User: An arginine on one strand of my target, an HTH arsR-type domain-containing protein, meets a tyrosine, a glutamate and a leucine from an antibody Fv.

Target: MVPLYQAKTELFRALGNPVRIRVLELLYDSPKPVHRLLAEIPIEGSRLSQQLGILRGAGLVTARRDGNTVEYALSTGEVAELMATARRILAHLATGQEELLAELRVERAS

Starting Fv: VH: QVQLVQSGAEVKKPGASVKVSCKGSGYTFTDHYLHWVRQAPGQRLEWIGEIDPKNGKTKYNQKFKGRVTLTVDISASTAYMELSSLRSEDTAVYYCAREEVLPLALTIAIWGQGTLVTVSS VL: DVVMTQSPLSLPVTPGEPASISCRSSQSLLNLDGRNLLNWYLQKPGQSPQLLIYGASNRASGVPDRFSGSGSGTDFTLKISRVEAEDVGVYYCMQESHDPFTFGQGTKVEIK

Backbone model:
């Protein structure tokens, strides 16, 4: 049994890449065929393949046959919730920076 | 751990039929398409057709249409290729091969060991 | 049927040196979704084919990084950056963009 903090570390390592985050964002509201991911993420196919393999190996996405293509989906709704929570954290941090910048502008004018 | 094990070599006369079996193990048989490919001596590999084991739907290379039948026995996790009206040019090693769901494509990836079919008078 | 043409058909190599195999198709393999469904297989002596490259440029699991694929449309290349003794065998390109699926003639790679 791997300790939980180690498992959490590996989960966050799987998320710590901009391509992998972009894939999860594209899958947020619905499954997508792999060619849609290729069209939306402007990197070489071999690099996207590697990133999809990492996400699939980490259990964050599933891949299955759909007609003549491969379809990707988030493995669980909790992955979507995590992405939504990360977005809210960033919005909160951005609000704090805007408030600080507004205070700095007032100080300079005086 | 994924294996495709094929039936043994066959010797047939022109005009006869042959039925080659392919038993899958180490995976859920109905989750992956199976393909059949042959290689005659000194010739390139030649795709014969595919079968969806879930529902038995097939697609054949038109070159073999009318002479080839692909079937499955789900309870035995076994696929079959039957080729009729054999000719000497049908002498070849016949492979079954399993489709893999790879990150960017569905692709023929895992191959059986091959079955030599010899057609001679 | 789409004709797949490999060059060269025989490729004697010195271990440690690079090797390159060309595959040309009679029709574009680029499908409407922007993918080239071109695979490379190696058939080692006495063995079944094994997948090396799929989708023109993507290494299959467990394939060493000395193997790389490139190309688009009708012209494709397999490269081996440093040939090793275990790389001997016949290399085939195969297309899955058009029915029926078709293979190249094979390129026999052997040690000089």
């Amino acid at each position: 049994m791997v300790p939980l903090y180690q498992a959490k570390t590996e989960l966050f390592r799987a998320l710590g890449n901009p391509v992998r985050i972009r894939v999860l964002e594209l899958l947020y509201d619905s499954p997508k065929p792999v060619h849609r991911l290729l069209a939306e993420i402007p990197i070489e196919g071999s690099r996207l393949s590697q990133q999809l393999g990492i996400l699939r190996g980490a259990g964050l996405v599933t891949a299955r046959r759909d007609g003549n293509t491969v379809e990707y989906a988030l493995s669980t709704g909790e992955v979507a919730e995590l992405m939504a929570t990360a977005r809210r954290i960033l919005a909160h941090l951005a609000t704090g920076q805007e408030e600080l910048l507004a205070e700095l502008r007032v100080e300079r004018a005086s | 751990q994924v294996q495709l094990v094929q039936s043994g070599a066959e010797v047939k006369k022109p005009g006869a039929s042959v039925k080659v079996s392919c038993k899958g193990s180490g995976y859920t048989f109905t989750d992956h398409y199976l393909h059949w490919v042959r290689q005659a001596p000194g010739q390139r590999l030649e795709w014969i057709g595919e079968i969806d084991p879930k529902n038995g739907k097939t697609k054949y290379n038109q070159k073999f249409k009318g002479r080839v039948t692909l079937t499955v026995d789900i309870s035995a996790s076994t696929a079959y290729m039957e080729l009729s009206s054999l000719r000497s040019e049908d002498t070849a090693v016949y492979y079954c091969a399993r489709e893999e769901v790879l990150p960017l494509a569905l692709t023929i990836a895992i191959w059986g060991q091959g079955t030599l079919v010899t057609v001679s008078s | 049927d789409v004709v797949m043409t490999q060059s060269p058909l025989s490729l004697p190599v010195t271990p440690g040196e690079p090797a390159s195999i060309s595959c040309r198709s009679s029709q574009s393999l680029l499908n409407l979704d922007g993918r080239n469904l071109l695979n490379w297989y190696l058939q080692k002596p006495g063995q079944s084919p094994q997948l090396l490259i799929y989708g023109a440029s993507n290494r299959a699991s467990g394939v060493p990084d000395r193997f790389s694929g490139s190309g688009s449309g009708t012209d494709f290349t397999l490269k081996i950056s440093r040939v090793e003794a275990e790389d001997v065998g016949v290399y085939y390109c195969m297309q899955e963009s058009h029915d029926p699926f078709t293979f190249g003639q094979g390129t026999k790679v052997e040690i000089k």

How should I read this site?

Model: That residue is Arg65, salt-bridged to H:Glu99. H: and L: mark the antibody's heavy and light chains, each numbered sequentially; target residues have no prefix. All structures and binding outcomes here are computed, not measured.

User: H:Pro103 rests on Ser49 and makes a backbone hydrogen bond to Tyr72, while L:Arg35 touches Leu38. What do H:P103F and L:R35F do?

Model: Together they are predicted to impair binding. No reliable pose emerges, so this variant alone cannot tell us which phenylalanine is responsible.

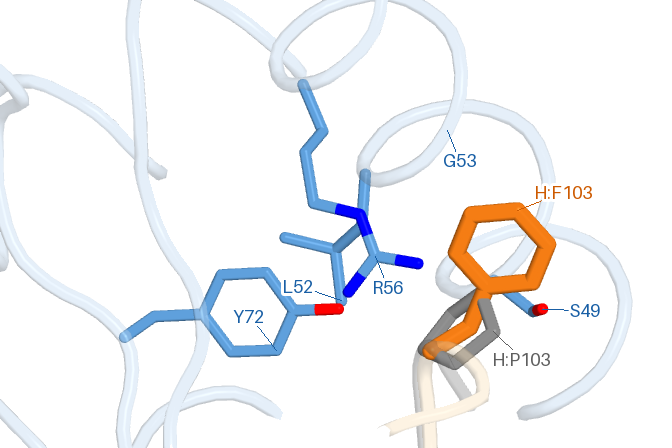
H:P103F near Ser49 and Tyr72, with the old side chain gray, the new one orange and target residues blue. Throughout, dashed lines are the polar contacts of just the one model drawn; the text goes by what most predictions agree on, which may be fewer bonds.

User: What about H:Y33Q with L:N58H? H:Tyr33 lies against Arg65, and L:Asn58 hydrogen-bonds to the Ser46 backbone.

Model: This variant is less likely to bind, by the model. Its placement is uncertain, but losing the aromatic face beside Arg65 may contribute.

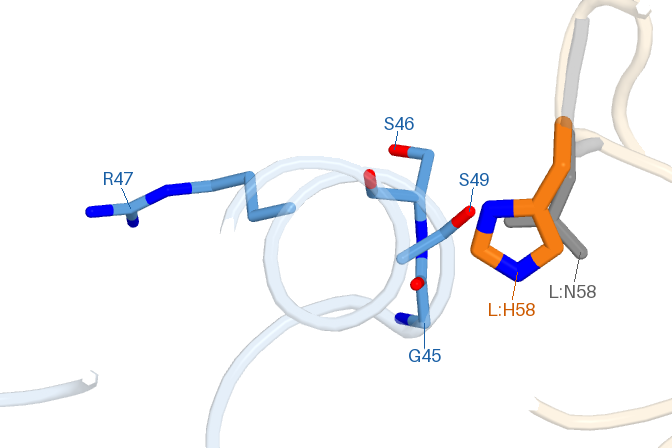
L:N58H near Ser46 and Arg47, overlaid on the parent's pose.

User: H:Ala105 only grazes Val70. How does H:A105I fare?

Model: It is predicted to impair binding. With no dependable structure, I can only suggest that the branched side chain is awkward to accommodate here.

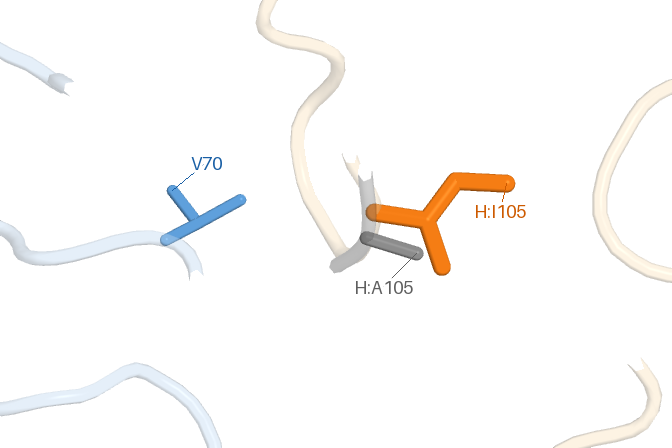
H:A105I beside Val70.

User: H:Leu106 lies along Arg65, Asn68, Thr69 and Val70, and L:Ser57 brushes Ser46. And H:L106E with L:S57R?

Model: The model makes binding less likely and leaves the pose unresolved. Burying a charge where leucine sat could be costly, though the new arginine may also matter.

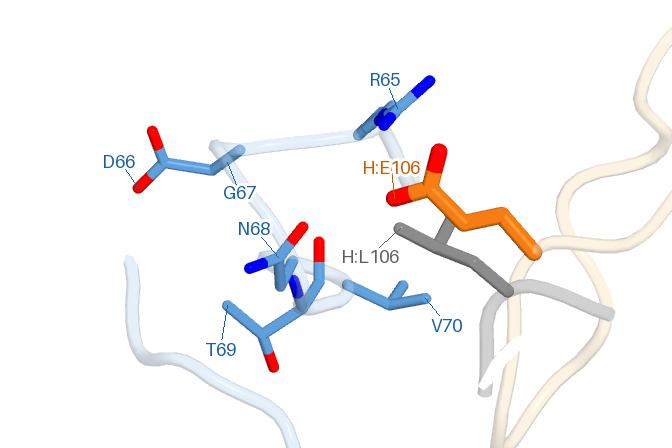
H:L106E beside the stretch from Arg65 to Val70.

User: Consider H:V101E with L:N58L. The valine contacts Ala63, Arg64 and Val70 and makes a backbone hydrogen bond to Arg56; the asparagine bonds to Ser46.

Model: Impaired binding is predicted, without a trustworthy pose. Glutamate may suit the valine's packing site poorly, and leucine's side chain cannot hydrogen-bond.

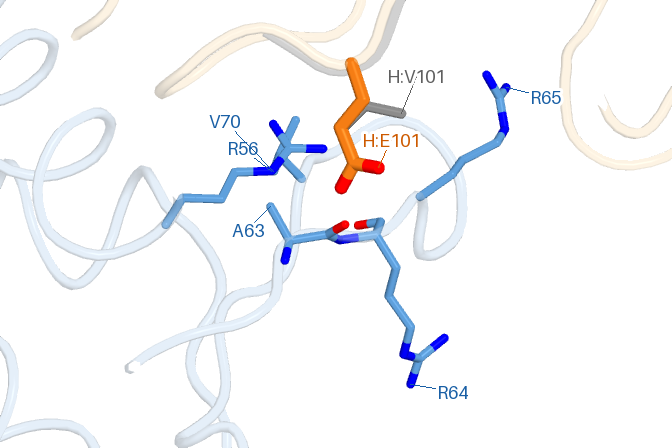
H:V101E near Arg56, Ala63 and Val70, overlaid on the parent's pose.

User: What if H:L106D alone replaces the leucine lying against Arg65 and Val70?

Model: Binding becomes less likely, by the model, and the contacts are uncertain. Despite the nearby arginine, this position seems to need nonpolar packing more than an acid.

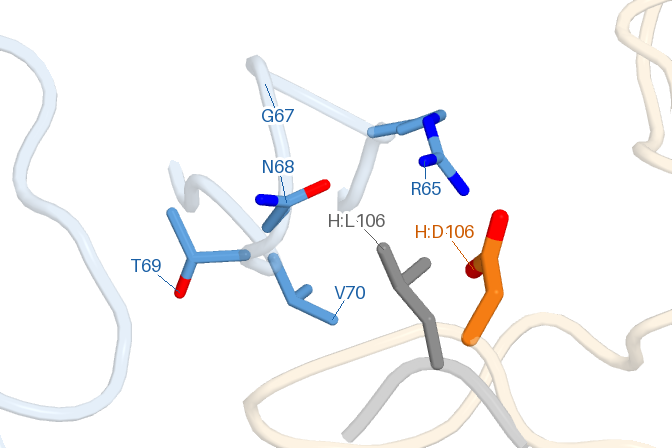
H:L106D near Arg65, Asn68 and Val70, overlaid on the parent's pose.

User: H:Leu104 touches Gly45 and Ser49, and L:Tyr54 hydrogen-bonds to Ser49. What follows from H:L104V and L:Y54L?

Model: Predicted binding is about the same, so the parent sequence stays. H:Val104 meets Val34 and Ser49, while L:Leu54 has no lasting contact. Arg65 gains a salt bridge with H:Glu50 and packing from H:Glu99, but also the nearby positive charge of H:Lys59. Gains and losses may cancel.

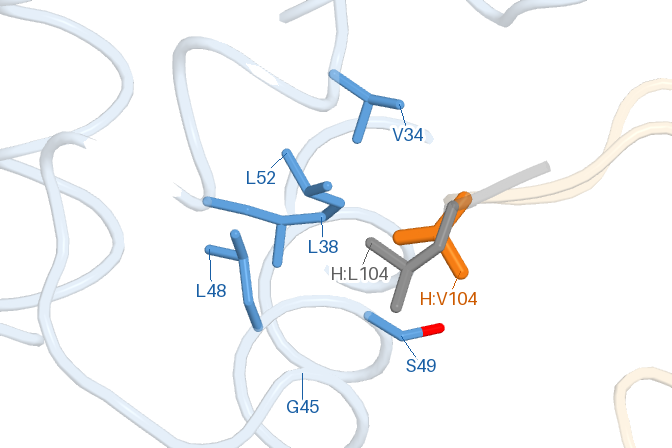
H:L104V near Val34, Gly45 and Ser49.

User: And H:P103G with L:Y54S, replacing two residues that both contact Ser49?

Model: The model sees little difference, and neither replacement is kept. Glycine retains the backbone bond to Tyr72, both Ser49 contacts go, and H:Leu104 picks up Val34. Neither original ring appears essential.

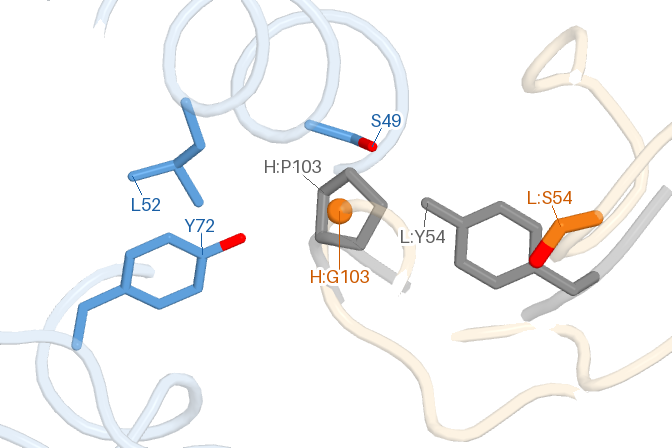
H:P103G and L:Y54S with Ser49, Leu52 and Tyr72.

User: What does L:R35F do alone, where arginine touches Leu38?

Model: It is predicted to improve binding, and joins the parent sequence. Phenylalanine covers Val34, His35 and Leu38, a largely nonpolar helical patch that probably prefers a ring to a charge. That points to H:P103F as the liability in the earlier pair.

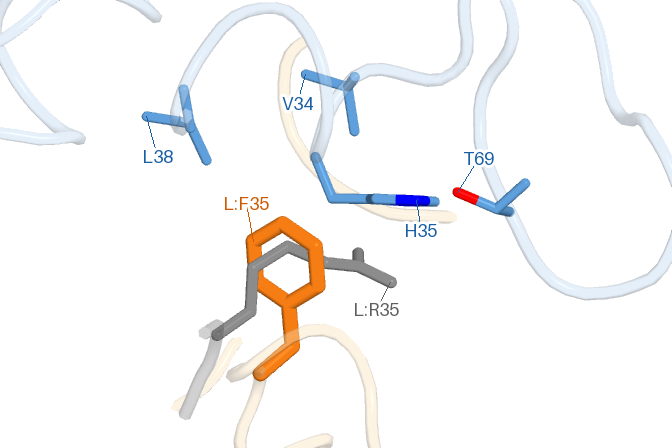
L:R35F with Val34, His35 and Leu38.

User: From that parent, take H:P103L and H:L106V. The proline contacts Ser49 and Tyr72; the leucine contacts Arg65 and Asn68 through Val70.

Model: This variant is far less likely to bind, by the model, and has no convincing pose. Leucine may crowd the proline's space while valine falls short of its partners, but their effects cannot be separated.

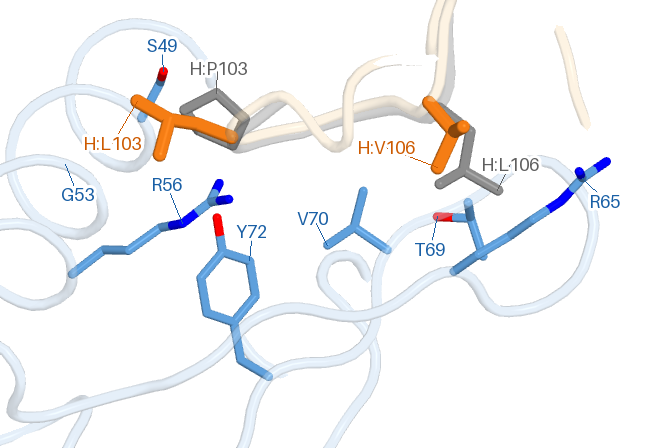
H:P103L and H:L106V with Ser49, Arg65, Val70 and Tyr72.

User: How about H:L104G, at the leucine against Gly45 and Ser49?

Model: It is predicted to impair binding severely. No clear arrangement emerges; glycine presumably gives up nonpolar packing and loosens the heavy chain's third binding loop.

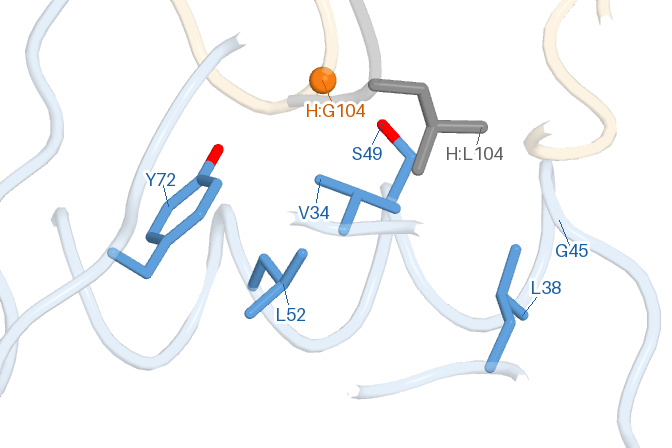
H:L104G near Val34, Gly45 and Ser49.

User: And H:P103Y by itself, at the proline beside Ser49 and Tyr72?

Model: Binding is much less likely in the model, with no settled pose. Since the glycine variant is tolerated, limited room is a plausible explanation.

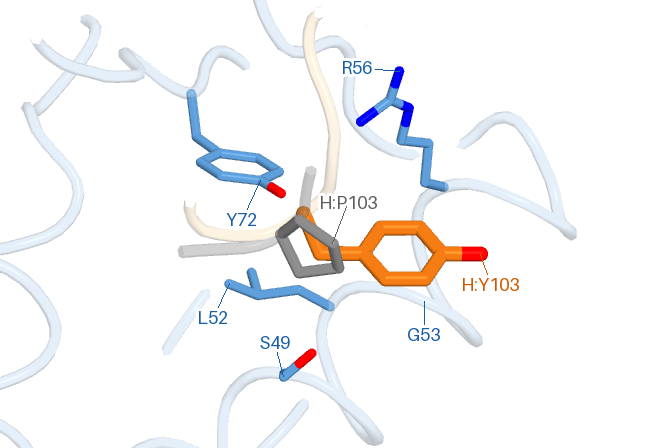
H:P103Y near Ser49, Gly53 and Tyr72.

User: Suppose H:A105I comes with L:E96S. The alanine skims Val70, and L:Glu96 has no consistent target contact.

Model: The pair is predicted to improve binding, and both enter the parent sequence. Isoleucine still only skims Val70 and serine makes no stable contact, so the contacts do not explain it. Given isoleucine's earlier result, L:E96S or the presence of L:Phe35 may make the difference.

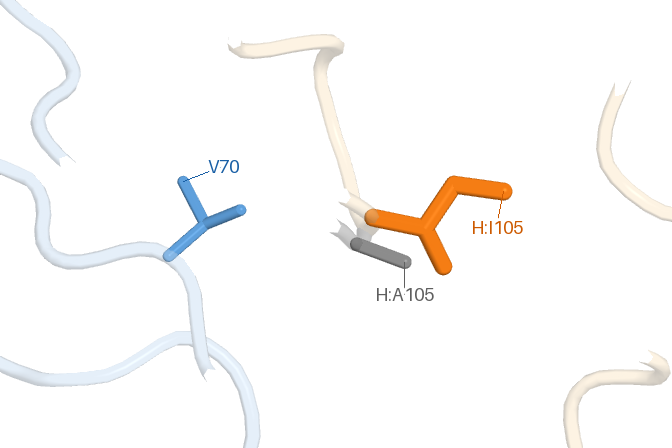
H:A105I next to Val70.

User: What about H:V101L with H:P103F? Their backbones currently bond to Arg56 and Tyr72, with valine against Ala63, Arg64 and Val70, and proline against Ser49.

Model: They are predicted to impair binding greatly. The pose shifts and both bonds disappear. Leucine touches Arg56 and Val70, while phenylalanine lies on Gly45, Ser46 and Ser49, with a backbone bond to Ser49. The light chain gains contacts, but H:Leu104 loses Gly45 and H:Leu106 loses Asn68 and Thr69. Added bulk probably displaces the loop.

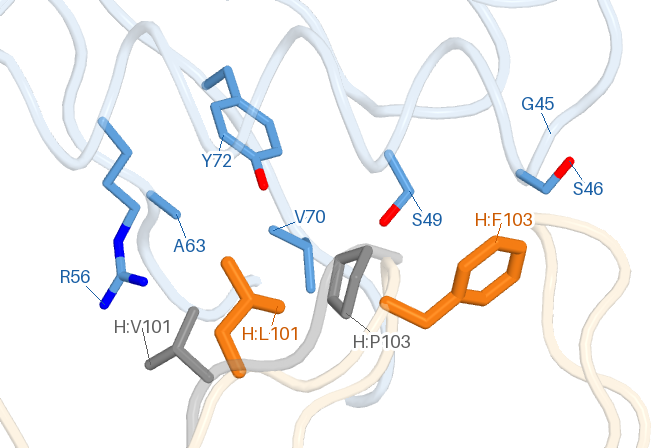
H:V101L and H:P103F near Ser49, Arg56 and Val70, with the parent overlaid on the variant's pose.

User: H:Leu104 now touches Val34, Gly45 and Ser49, while L:Leu30 has no persistent target contact. What do H:L104M and L:L30V do?

Model: This variant is more likely to bind, by the model, and both replacements are kept. Methionine reaches Val34, Leu38, Leu48, Ser49 and Leu52. L:Asn31 gains a hydrogen bond to the Asn68 backbone, and L:Asp33 gains one to the His35 backbone and touches Val34, though H:Leu106 loses Thr69. The flexible methionine plausibly fits the nonpolar surface between the helices, but its effect is not isolated.

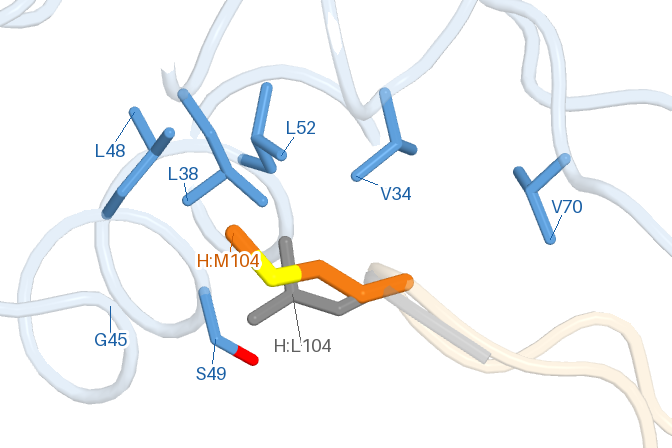
H:L104M among Val34, Leu38, Leu48, Ser49 and Leu52.

User: Which sequence comes out best overall?

Model: The one carrying H:L104M, H:A105I, L:L30V, L:R35F and L:E96S, which the model rates far more likely to bind than the start: VH: QVQLVQSGAEVKKPGASVKVSCKGSGYTFTDHYLHWVRQAPGQRLEWIGEIDPKNGKTKYNQKFKGRVTLTVDISASTAYMELSSLRSEDTAVYYCAREEVLPMILTIAIWGQGTLVTVSS VL: DVVMTQSPLSLPVTPGEPASISCRSSQSLVNLDGFNLLNWYLQKPGQSPQLLIYGASNRASGVPDRFSGSGSGTDFTLKISRVEAEDVGVYYCMQSSHDPFTFGQGTKVEIK

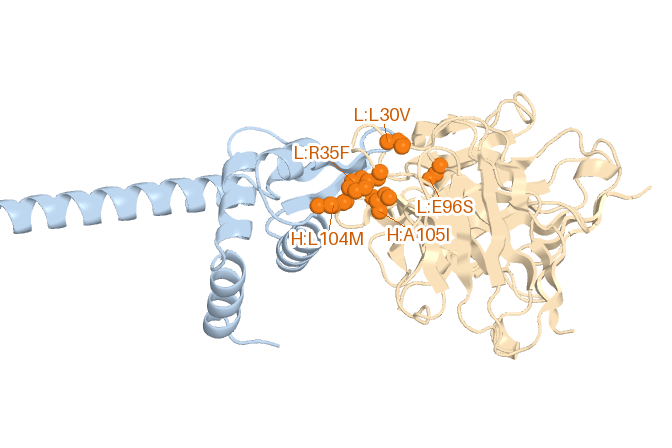
The whole final complex, with the target pale blue, the binder pale orange and side chains that differ from the start as orange spheres.

User: What does this target want from a binder?

Model: The predictions favor nonpolar cover for Val34, Leu38 and the neighboring leucines, supplied by aromatic L:Phe35 and long, flexible H:Met104. Around Arg65, they favor keeping H:Tyr33 and H:Leu106 for packing, with H:Glu50 and H:Glu99 providing salt bridges. Compact H:Val101 and H:Pro103 hold the backbone bonds to Arg56 and Tyr72, while polar L:Asn31 and L:Asp33 bond to Asn68 and His35.

They argue against bulk in place of H:Pro103, glycine in place of H:Met104, and an acid in place of H:Leu106. Replacing H:Val101 also looks risky, though that evidence comes only from paired replacements.